# An antibody Fv against an HflX N-terminal domain

The surface covered by this antibody comprised the target's N-terminal segment, neighboring strands and loops bearing exposed aspartates, and the arginine-rich end of a helix. The target was the GTPase HflX N-terminal domain-containing protein of Micromonospora inaquosa.

Target sequence: MLAGADVALVGLFSAKDKEFVSKLNLLASLVEAHGGQVVSRHVQRRGASSGGAGKMGDQFSRRALLSPGRAREVADACRRRGVDVAVFANPLTDHQRVVLKDMFGCFVMSGEDLR

Starting Fv: VH: EVQLQQSGAELVKPGASVKLSCTASGFTFIISHMHWVKQRPEQGLEWIGRINFRNGETKYDPKFQGKATITADTSSNTAYLQLSSLTSEDTAVYYCARGYGFRYWGQGTTLTVSS VL: DIVLTQSQKFMSTSVGDRVSVTCKASQNVDDELAWYQQKPGQSPKALIYSASNRLSGVPDRFTGSGSGTDFTLTISNVQSEDLAEYFCQQDYSDPWTFGGGTKLEIK

This is the structural model for those sequences.
Amino acid sequence: MLAGADVALVGLFSAKDKEFVSKLNLLASLVEAHGGQVVSRHVQRRGASSGGAGKMGDQFSRRALLSPGRAREVADACRRRGVDVAVFANPLTDHQRVVLKDMFGCFVMSGEDLR
Amino acid sequence: EVQLQQSGAELVKPGASVKLSCTASGFTFIISHMHWVKQRPEQGLEWIGRINFRNGETKYDPKFQGKATITADTSSNTAYLQLSSLTSEDTAVYYCARGYGFRYWGQGTTLTVSS
Amino acid sequence: DIVLTQSQKFMSTSVGDRVSVTCKASQNVDDELAWYQQKPGQSPKALIYSASNRLSGVPDRFTGSGSGTDFTLTISNVQSEDLAEYFCQQDYSDPWTFGGGTKLEIK
């Protein structure tokens, strides 16, 4: 339940993913159904190295999902807006949740946590 | 229901200190920021500062440095405003507020500093 | 500090009229400007955030516009219950600041 929360949506998508806007819109609807308000959206698109999107989540994303530069940009935006919760379109490991919470200064969850 | 509930009116003598409270209820999460705002009829609305509940960081308008101290109890979603060395200039209504665009305001606490 | 100037301290209007309350920022605040209504004895009530986004429950006769340094709150078809003070507020940069307010009176 996100009643009264200001929410940032965050997602990492393959550059070949033609449905990422639709995926974010569905996530926004899920957040709103739980009483949250989406106040910003942050996307990183990543080219597949081989075999399509199979390498998403590789070395630069092991700690924080996003590239270090992008993660900093999103964290700064979330701090400035006083975001209560960052909701990720991607599944997050326990390690990523810890790193992102510390970096962003707010609660961090994935769309799966809203189910 | 989401609401901000403030402590009751205070009548205090010059030179004393006072601690006002603001509790956020109806939220299922620990909020990120709470702000305090001072209102006097002739001076309008003045932002005092904010606290981030998650990391304890505070920011103050320089005019209130040394006068105001903002603290929080994250377990109860409660913010506090302590005002020290009270003078007649501190007589005002004090509001807590939160959310993007200050969507939520408390009901206000009247502080009267009188001999 | 970013100073917000509401050049009209008082405005008089009549029911059914259209009135515009202005707010000028001393420097660029992008769209990070909010509008509040405050009736006597009440807490401020948020009307508009991010320059033009109306909060839920706010009548659509209230419209926010502008960006950068020049902002306007427009009230079309003014109603008697719109008797209030209106003020702008920026959250672009610390310290956050408010305009001095505009009291709207109904003739």
């Amino acid at each position: 339940m996100l009643a009264g929360a200001d929410v940032a949506l965050v997602g990492l998508f393959s550059a070949k993913d033609k449905e990422f806007v639709s995926k974010l819109n569905l996530l926004a609807s899920l957040v709103e159904a739980h009483g949250g308000q989406v106040v910003s959206r942050h996307v990183q698109r990543r080219g597949a190295s081989s075999g399509g999107a199979g390498k998403m989540g590789d070395q630069f994303s092991r700690r924080a999902l996003l590239s270090p530069g992008r993660a900093r940009e999103v964290a700064d935006a979330c701090r400035r807006r006083g975001v209560d919760v960052a909701v990720f379109a991607n599944p997050l490991t326990d390690h990523q949740r810890v790193v992102l919470k510390d970096m962003f200064g707010c609660f961090v969850m994935s769309g799966e946590d809203l189910r | 229901e989401v609401q901000l509930q403030q402590s009751g009116a205070e009548l205090v003598k010059p030179g004393a200190s006072v601690k006002l409270s603001c509790t956020a209820s109806g939220f299922t999460f620990i909020i990120s920021h709470m702000h305090w705002v001072k209102q006097r009829p002739e001076q309008g609305l003045e932002w005092i500062g904010r606290i981030n509940f998650r990391n304890g960081e505070t920011k103050y308008d320089p005019k209130f440095q040394g006068k105001a101290t903002i603290t929080a109890d994250t377990s109860s979603n409660t913010a506090y405003l302590q005002l020290s060395s009270l003078t007649s200039e501190d007589t005002a209504v004090y509001y807590c507020a939160r959310g993007y665009g200050f969507r939520y305001w408390g009901q206000g606490t009247t502080l009267t500093v009188s001999s | 500090d970013i100073v917000l100037t509401q050049s009209q301290k008082f405005m008089s209007t009549s029911v059914g009229d259209r009135v515009s309350v202005t707010c000028k920022a001393s420097q660029n605040v992008d769209d990070e400007l909010a509008w509040y209504q405050q009736k006597p004895g009440q807490s401020p009530k948020a009307l508009i955030y991010s320059a033009s986004n109306r909060l839920s429950g706010v009548p659509d006769r209230f419209t926010g516009s502008g960006s950068g340094t020049d902002f306007t709150l427009t009230i079309s078809n003014v109603q008697s219950e719109d008797l209030a003070e209106y003020f702008c507020q920026q959250d672009y940069s610390d310290p956050w600041t408010f305009g001095g307010g505009t009291k709207l009176e109904i003739k």

All structures and binding outcomes were computed predictions, not measurements. Binder residues are marked HC (heavy chain) or LC (light chain) and numbered sequentially along each chain; unmarked residues belong to the target. Each mutant was built on and compared with the current lead, initially the starting Fv.

## The Phe107 patch and the arginine helix

The first mutant had proline in place of HC Ile30, which grazed Phe107, and isoleucine in place of HC Arg54, which hydrogen-bonded to the Asp84 backbone and lay against Cys106 and Phe107. Predicted binding was stronger, and this became the current lead. HC Pro30 brushed Asp84 and Phe107, while HC Ile54 settled against Lys101 and Gly105. A stiffer loop or the new nonpolar packing may have helped.

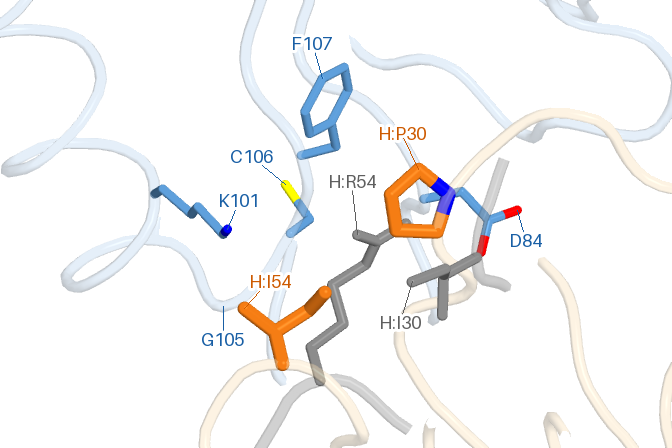
Isoleucine in place of HC Arg54 and proline in place of HC Ile30 near Asp84, Lys101 and Phe107, with old side chains gray, new ones orange and target residues blue. Here and below, any dashes link polar atoms that lie close in one sampled model; some don't hold up in repeat predictions, and the text doesn't count them.

Next came glycine in place of HC Pro30, beside Asp84 and Phe107, and aspartate in place of LC Glu32, now salt-bridged to Arg81. Predicted affinity was essentially unchanged, and the lead stayed. The light contacts and the bridge survived, suggesting that a shorter acid sufficed and proline's rigidity was not essential.

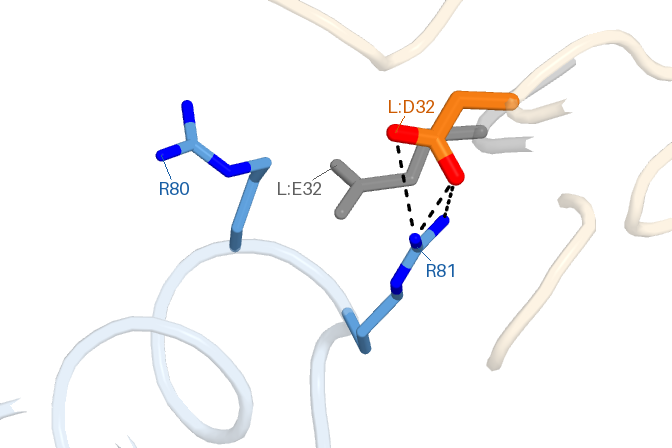
Aspartate in place of LC Glu32, beside Arg80 and Arg81.

## Asp6, Arg81 and the Gly105 loop

Leucine was tried in place of HC Arg103, which paired with Asp6 and hydrogen-bonded to Gln37 and the Ala5 backbone, alongside threonine in place of LC Ser50, which had no stable contact. The pair was computed to be neutral and was not kept. Leucine lost the arginine's contacts and threonine only skimmed Arg81, so that polar network appeared dispensable.

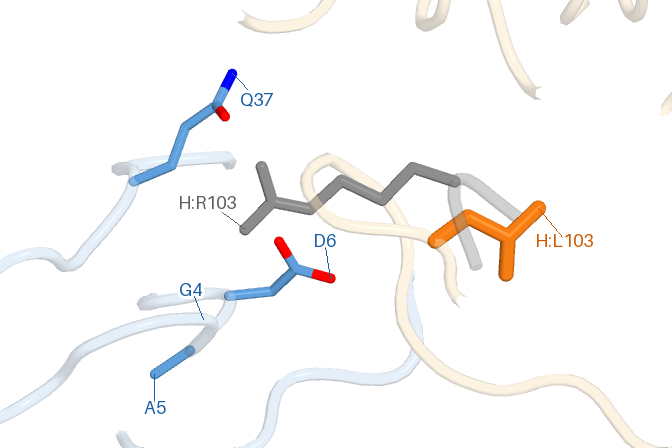
Leucine in place of HC Arg103, near Ala5, Asp6 and Gln37.

Another mutant put tyrosine in place of HC Ile31, at the fringe of Asp84, and glutamine in place of LC Glu32, the partner of Arg81. Predicted binding was similar, leaving the lead unchanged. Tyrosine remained peripheral, and glutamine rested against Arg81 without a salt bridge, suggesting that this charge was not critical here.

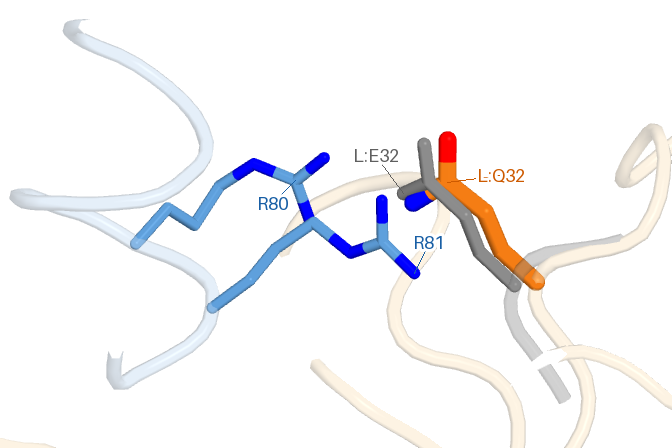
Glutamine in place of LC Glu32, beside Arg80 and Arg81.

Phenylalanine in place of HC Ile54, which contacted Lys101 and Gly105, accompanied tyrosine in place of HC Arg103, which engaged Ala5, Asp6 and Gln37. This was a poorer predicted binder and was dropped. Phenylalanine kept the same partners, but tyrosine scarcely reached Gln37, and HC Tyr100 lost its backbone hydrogen bond to Asp6. Since leucine had been tolerated at HC position 103, aromatic bulk at either site may have shifted the fit.

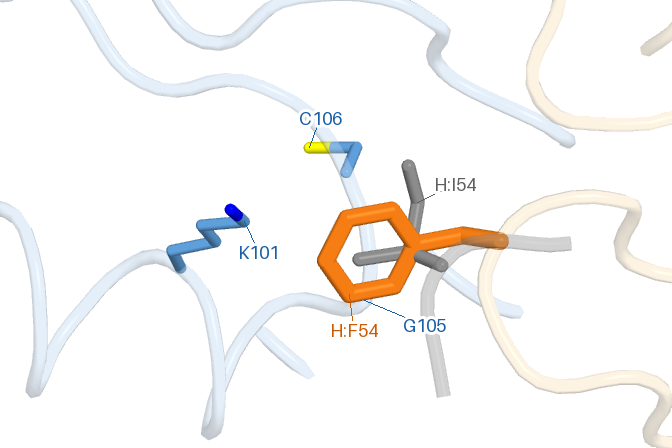
Phenylalanine in place of HC Ile54, near Lys101, Gly105 and Cys106.

Arginine in place of HC Asn52, which hydrogen-bonded to the Gly105 backbone, was combined with lysine in place of HC Arg103, the partner of Asp6. Predicted affinity decreased, and the lead stood. Lysine made only glancing contact with Gln37, while HC Arg52 left Gly105 for Arg79. Repulsion between these arginines plausibly contributed.

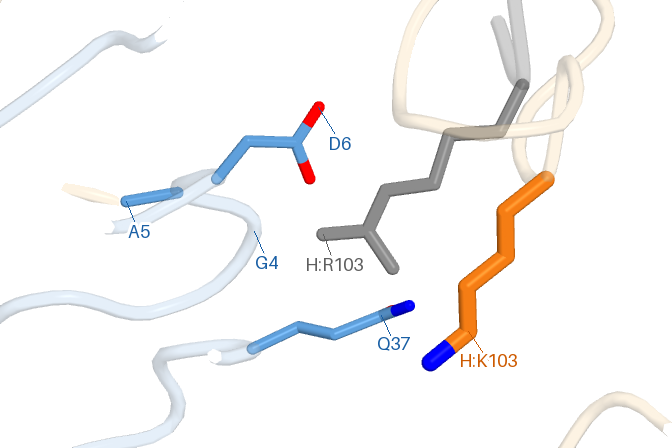
Lysine in place of HC Arg103, near Ala5, Asp6 and Gln37.

Arginine returned in place of HC Ile54, beside Lys101 and Gly105, with glutamine in place of LC Asp91, which salt-bridged Arg81 and bonded to Arg80 through its own backbone. Predicted binding hardly moved, and neither mutation was kept. Arginine regained its bond to the Asp84 backbone, while glutamine merely brushed Arg80. Gains and losses may have cancelled.

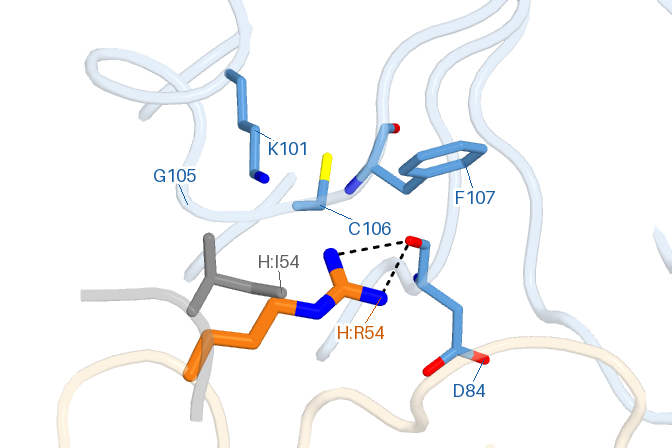
Arginine in place of HC Ile54, near Asp84, Gly105 and Cys106.

## The loop from Gly82 to Asp84

HC Ser32 hydrogen-bonded to Asp84 and the Val83 backbone, and LC Tyr49 lay against Val39. With aspartate in place of HC Ser32 and threonine in place of LC Tyr49, predicted binding was far weaker, and the mutant was discarded. It could not be placed reliably, so its contacts were unknown. An acid beside Asp84 was a plausible cause, as was lost aromatic packing.

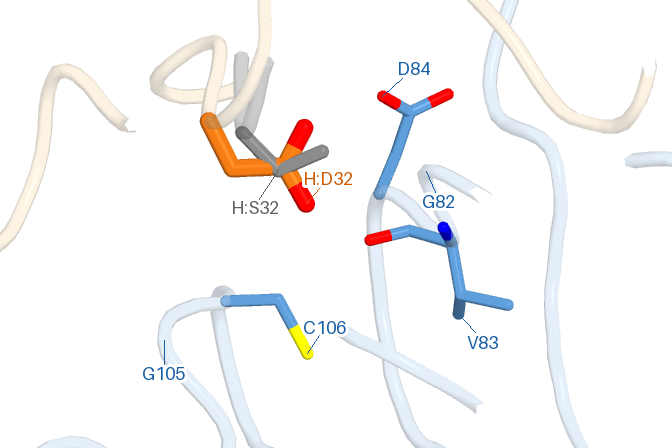
Aspartate in place of HC Ser32, near Gly82, Val83 and Asp84.

Phenylalanine in place of HC Gly99, which lightly touched Asp6, Arg81 and Gly82, came with tyrosine in place of LC Ser50, which lacked a lasting partner. The combination was computed to be highly unfavorable and was set aside. No dependable binding geometry emerged, but there may have been too little room for either ring.

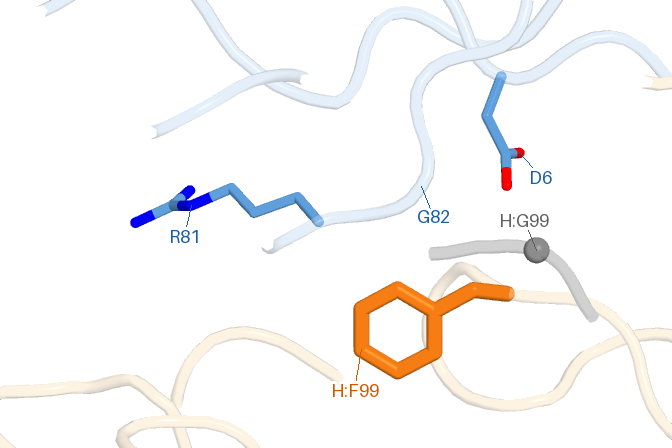
Phenylalanine in place of HC Gly99, near Asp6, Arg81 and Gly82.

The next mutant carried tyrosine in place of HC Ser32, bonded to Val83 and Asp84, and alanine in place of HC Arg103, bonded to Ala5, Asp6 and Gln37. These mutations were expected to reduce affinity greatly and were not adopted. The modeled complex was too uncertain to interpret. Crowding by tyrosine seemed the likelier cause, because the arginine had been replaceable earlier.

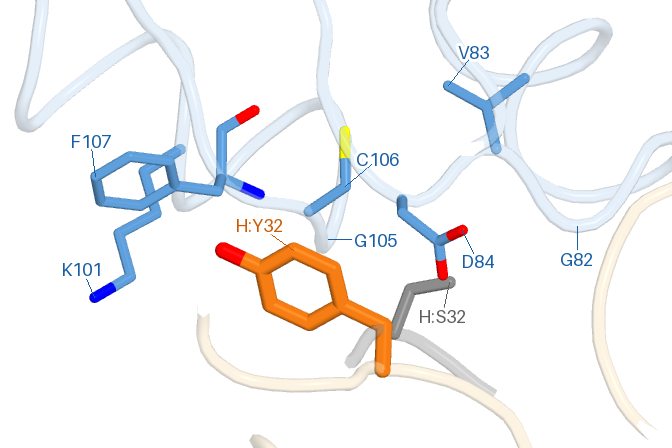
Tyrosine in place of HC Ser32, near Val83, Asp84 and Cys106.

## Gln37 and the helix end

Aspartate in place of LC Glu32, the partner of Arg81, was tried again, now with histidine in place of LC Leu55, which made no consistent contact. Predicted affinity increased, making this the current lead. Aspartate preserved the salt bridge, while LC His55 and the LC Ser56 backbone hydrogen-bonded to Gln37, which lost its bond to HC Arg103. Histidine was the likelier contributor, given the earlier neutral mutant with aspartate, though it was never tested alone.

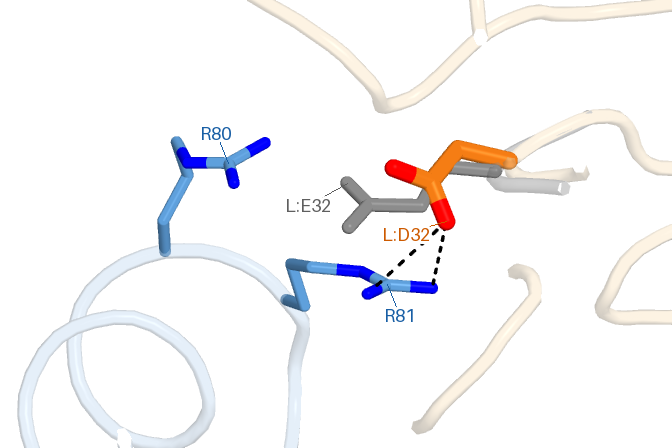
Aspartate in place of LC Glu32, beside Arg80 and Arg81.

Threonine in place of HC Arg98, salt-bridged to Asp84, was paired with leucine in place of LC Tyr92, whose backbone bonded to Arg80. This was a comparable predicted binder, so the lead remained. Leucine kept the backbone bond, which needs no particular side chain. Threonine lost contact, perhaps offset by a new backbone bond between HC Gly101 and Arg81.

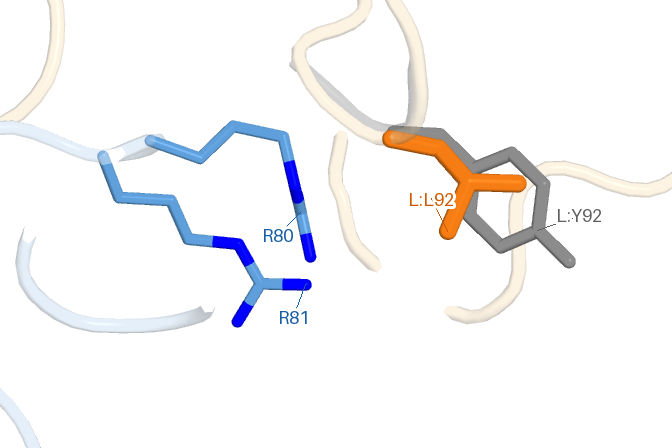
Leucine in place of LC Tyr92, beside Arg80 and Arg81.

## Asp84 and the N-terminal segment

Glutamate went in place of HC Ser32, which touched Val83, Asp84 and Cys106, and aspartate in place of HC Tyr104, which covered Gly4 and bonded to its backbone. Predicted affinity decreased sharply, and the mutant was abandoned. No trustworthy arrangement was found, though a larger, acidic side chain beside Asp84 was again suspect.

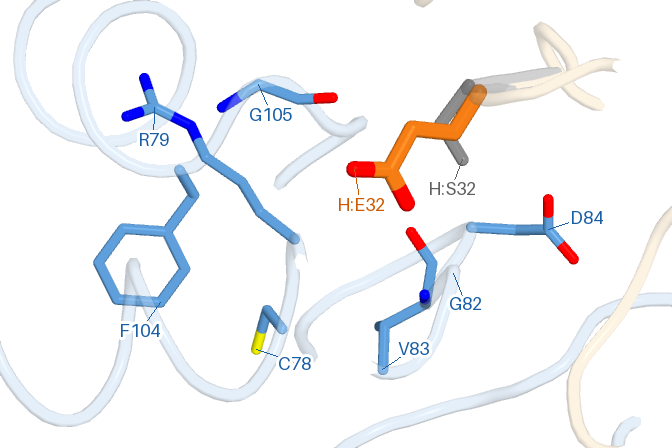
Glutamate in place of HC Ser32, near Gly82, Val83 and Asp84.

A triple mutant had leucine in place of HC Phe29, phenylalanine in place of HC Pro30 and alanine in place of HC Ile31. HC Phe29 had nestled among Leu2, Gly4, Ala5, Asp84 and Val85, with the proline against Phe107 and the isoleucine grazing Asp84. Predicted binding was weaker, and the lead held. HC Leu29 only brushed Phe107 while the other replacements kept their predecessors' contacts, pointing to lost aromatic packing as the likely cost.

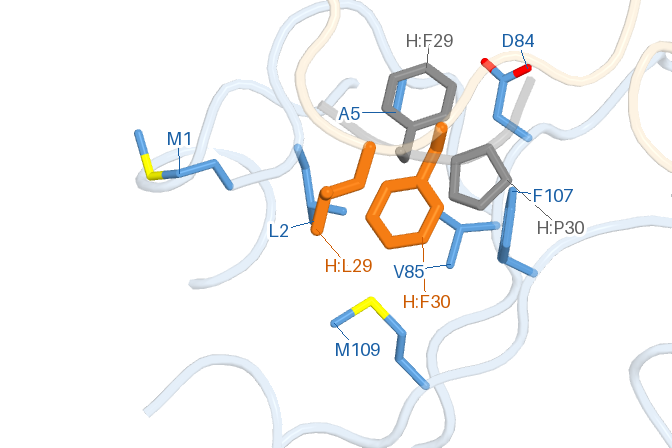
Leucine in place of HC Phe29 and phenylalanine in place of HC Pro30, near Leu2, Ala5, Val85 and Phe107.

## Arg80, Arg81 and the adjoining loop

Alanine in place of HC Ser32, bonded to Val83 and Asp84, was combined with glutamate in place of LC Asp91 and tyrosine in place of LC Trp96, both of which contacted Arg80 and Arg81. This was a better predicted binder and became the current lead. Alanine's backbone bonded to Asp84, and tyrosine bonded to the Arg80 backbone. Glutamate only skimmed Arg80, but LC Asp31 gained a salt bridge to Arg81. Alanine probably fitted because it was small, although no mutation could be credited individually.

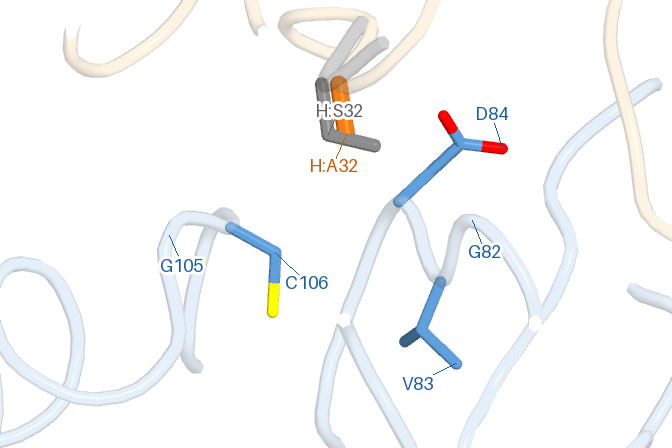
Alanine in place of HC Ser32, near Val83, Asp84 and Cys106.

Alanine was then put in place of HC Tyr100, which contacted Val39 and Arg81 and bonded to Asp6 through its backbone, with tyrosine in place of LC Asp31, a partner of Arg81. Predicted affinity was about level, and the lead was retained. Alanine still engaged Asp6 and Val39, while LC Tyr31 found no steady partner. A restored bridge between HC Arg103 and Asp6 may have compensated.

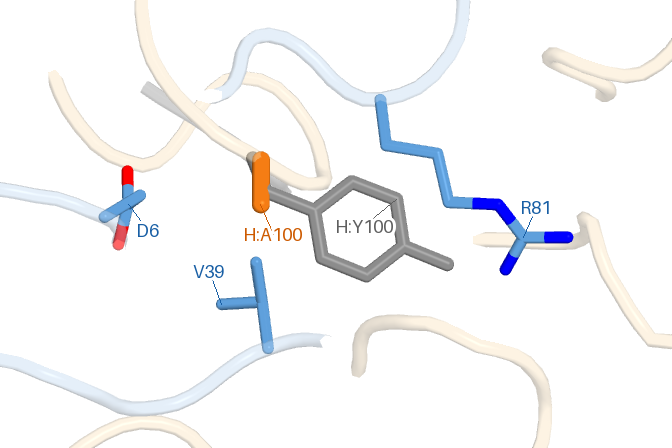
Alanine in place of HC Tyr100, near Asp6, Val39 and Arg81.

Glycine in place of HC Asn52, bonded to Gly105, came with threonine in place of LC Asp32, bridged to Arg81, and leucine in place of LC Glu91, which grazed Arg80. The set was computed to be unfavorable and was not kept. Glycine lost contact, threonine touched Arg81 without pairing charges, and leucine stayed peripheral. Losing these polar links, along with the HC Ala32 bond to Asp84, probably mattered.

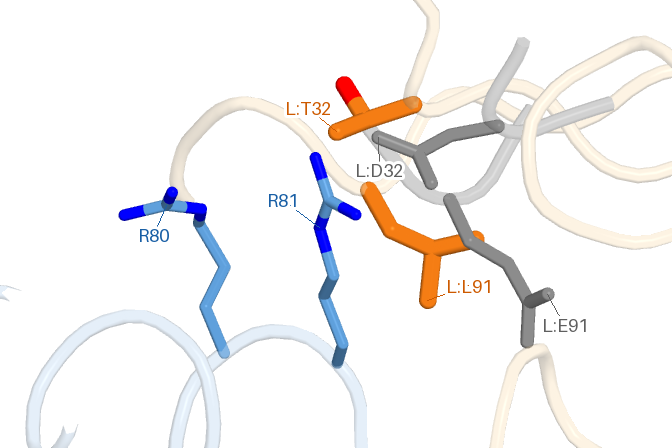
Threonine in place of LC Asp32 and leucine in place of LC Glu91, beside Arg80 and Arg81.

## The whole interface

The best design carried HC Pro30, HC Ala32, HC Ile54, LC Asp32, LC His55, LC Glu91 and LC Tyr96. Its predicted binding was far stronger than that of the starting Fv, with moderate confidence in the modeled interface.

Final Fv: VH: EVQLQQSGAELVKPGASVKLSCTASGFTFPIAHMHWVKQRPEQGLEWIGRINFINGETKYDPKFQGKATITADTSSNTAYLQLSSLTSEDTAVYYCARGYGFRYWGQGTTLTVSS VL: DIVLTQSQKFMSTSVGDRVSVTCKASQNVDDDLAWYQQKPGQSPKALIYSASNRHSGVPDRFTGSGSGTDFTLTISNVQSEDLAEYFCQQEYSDPYTFGGGTKLEIK

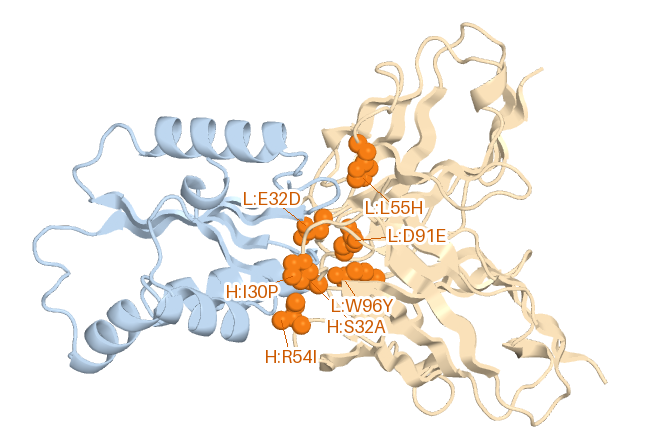
The final complex, with the target pale blue, the binder pale orange and side chains that differ from the start as orange spheres.

Because mutations were always combined, preferences at single positions remained inferences. The predictions favored an aromatic ring at HC position 29 against the N-terminal segment, and a small serine or alanine at HC position 32 beside Asp84. They also favored HC Asn52 bonding to Gly105, light-chain acids near Arg81, LC Tyr96 reaching the Arg80 backbone, and possibly histidine at LC position 55. HC position 54 accepted isoleucine or arginine, and the side chains of HC Arg98, HC Tyr100 and HC Arg103 were each replaceable in at least one mutant despite their contacts.

The predictions disfavored acidic or bulky residues at HC position 32, aromatic rings introduced together at HC position 99 and LC position 50, and a positive charge facing Arg79.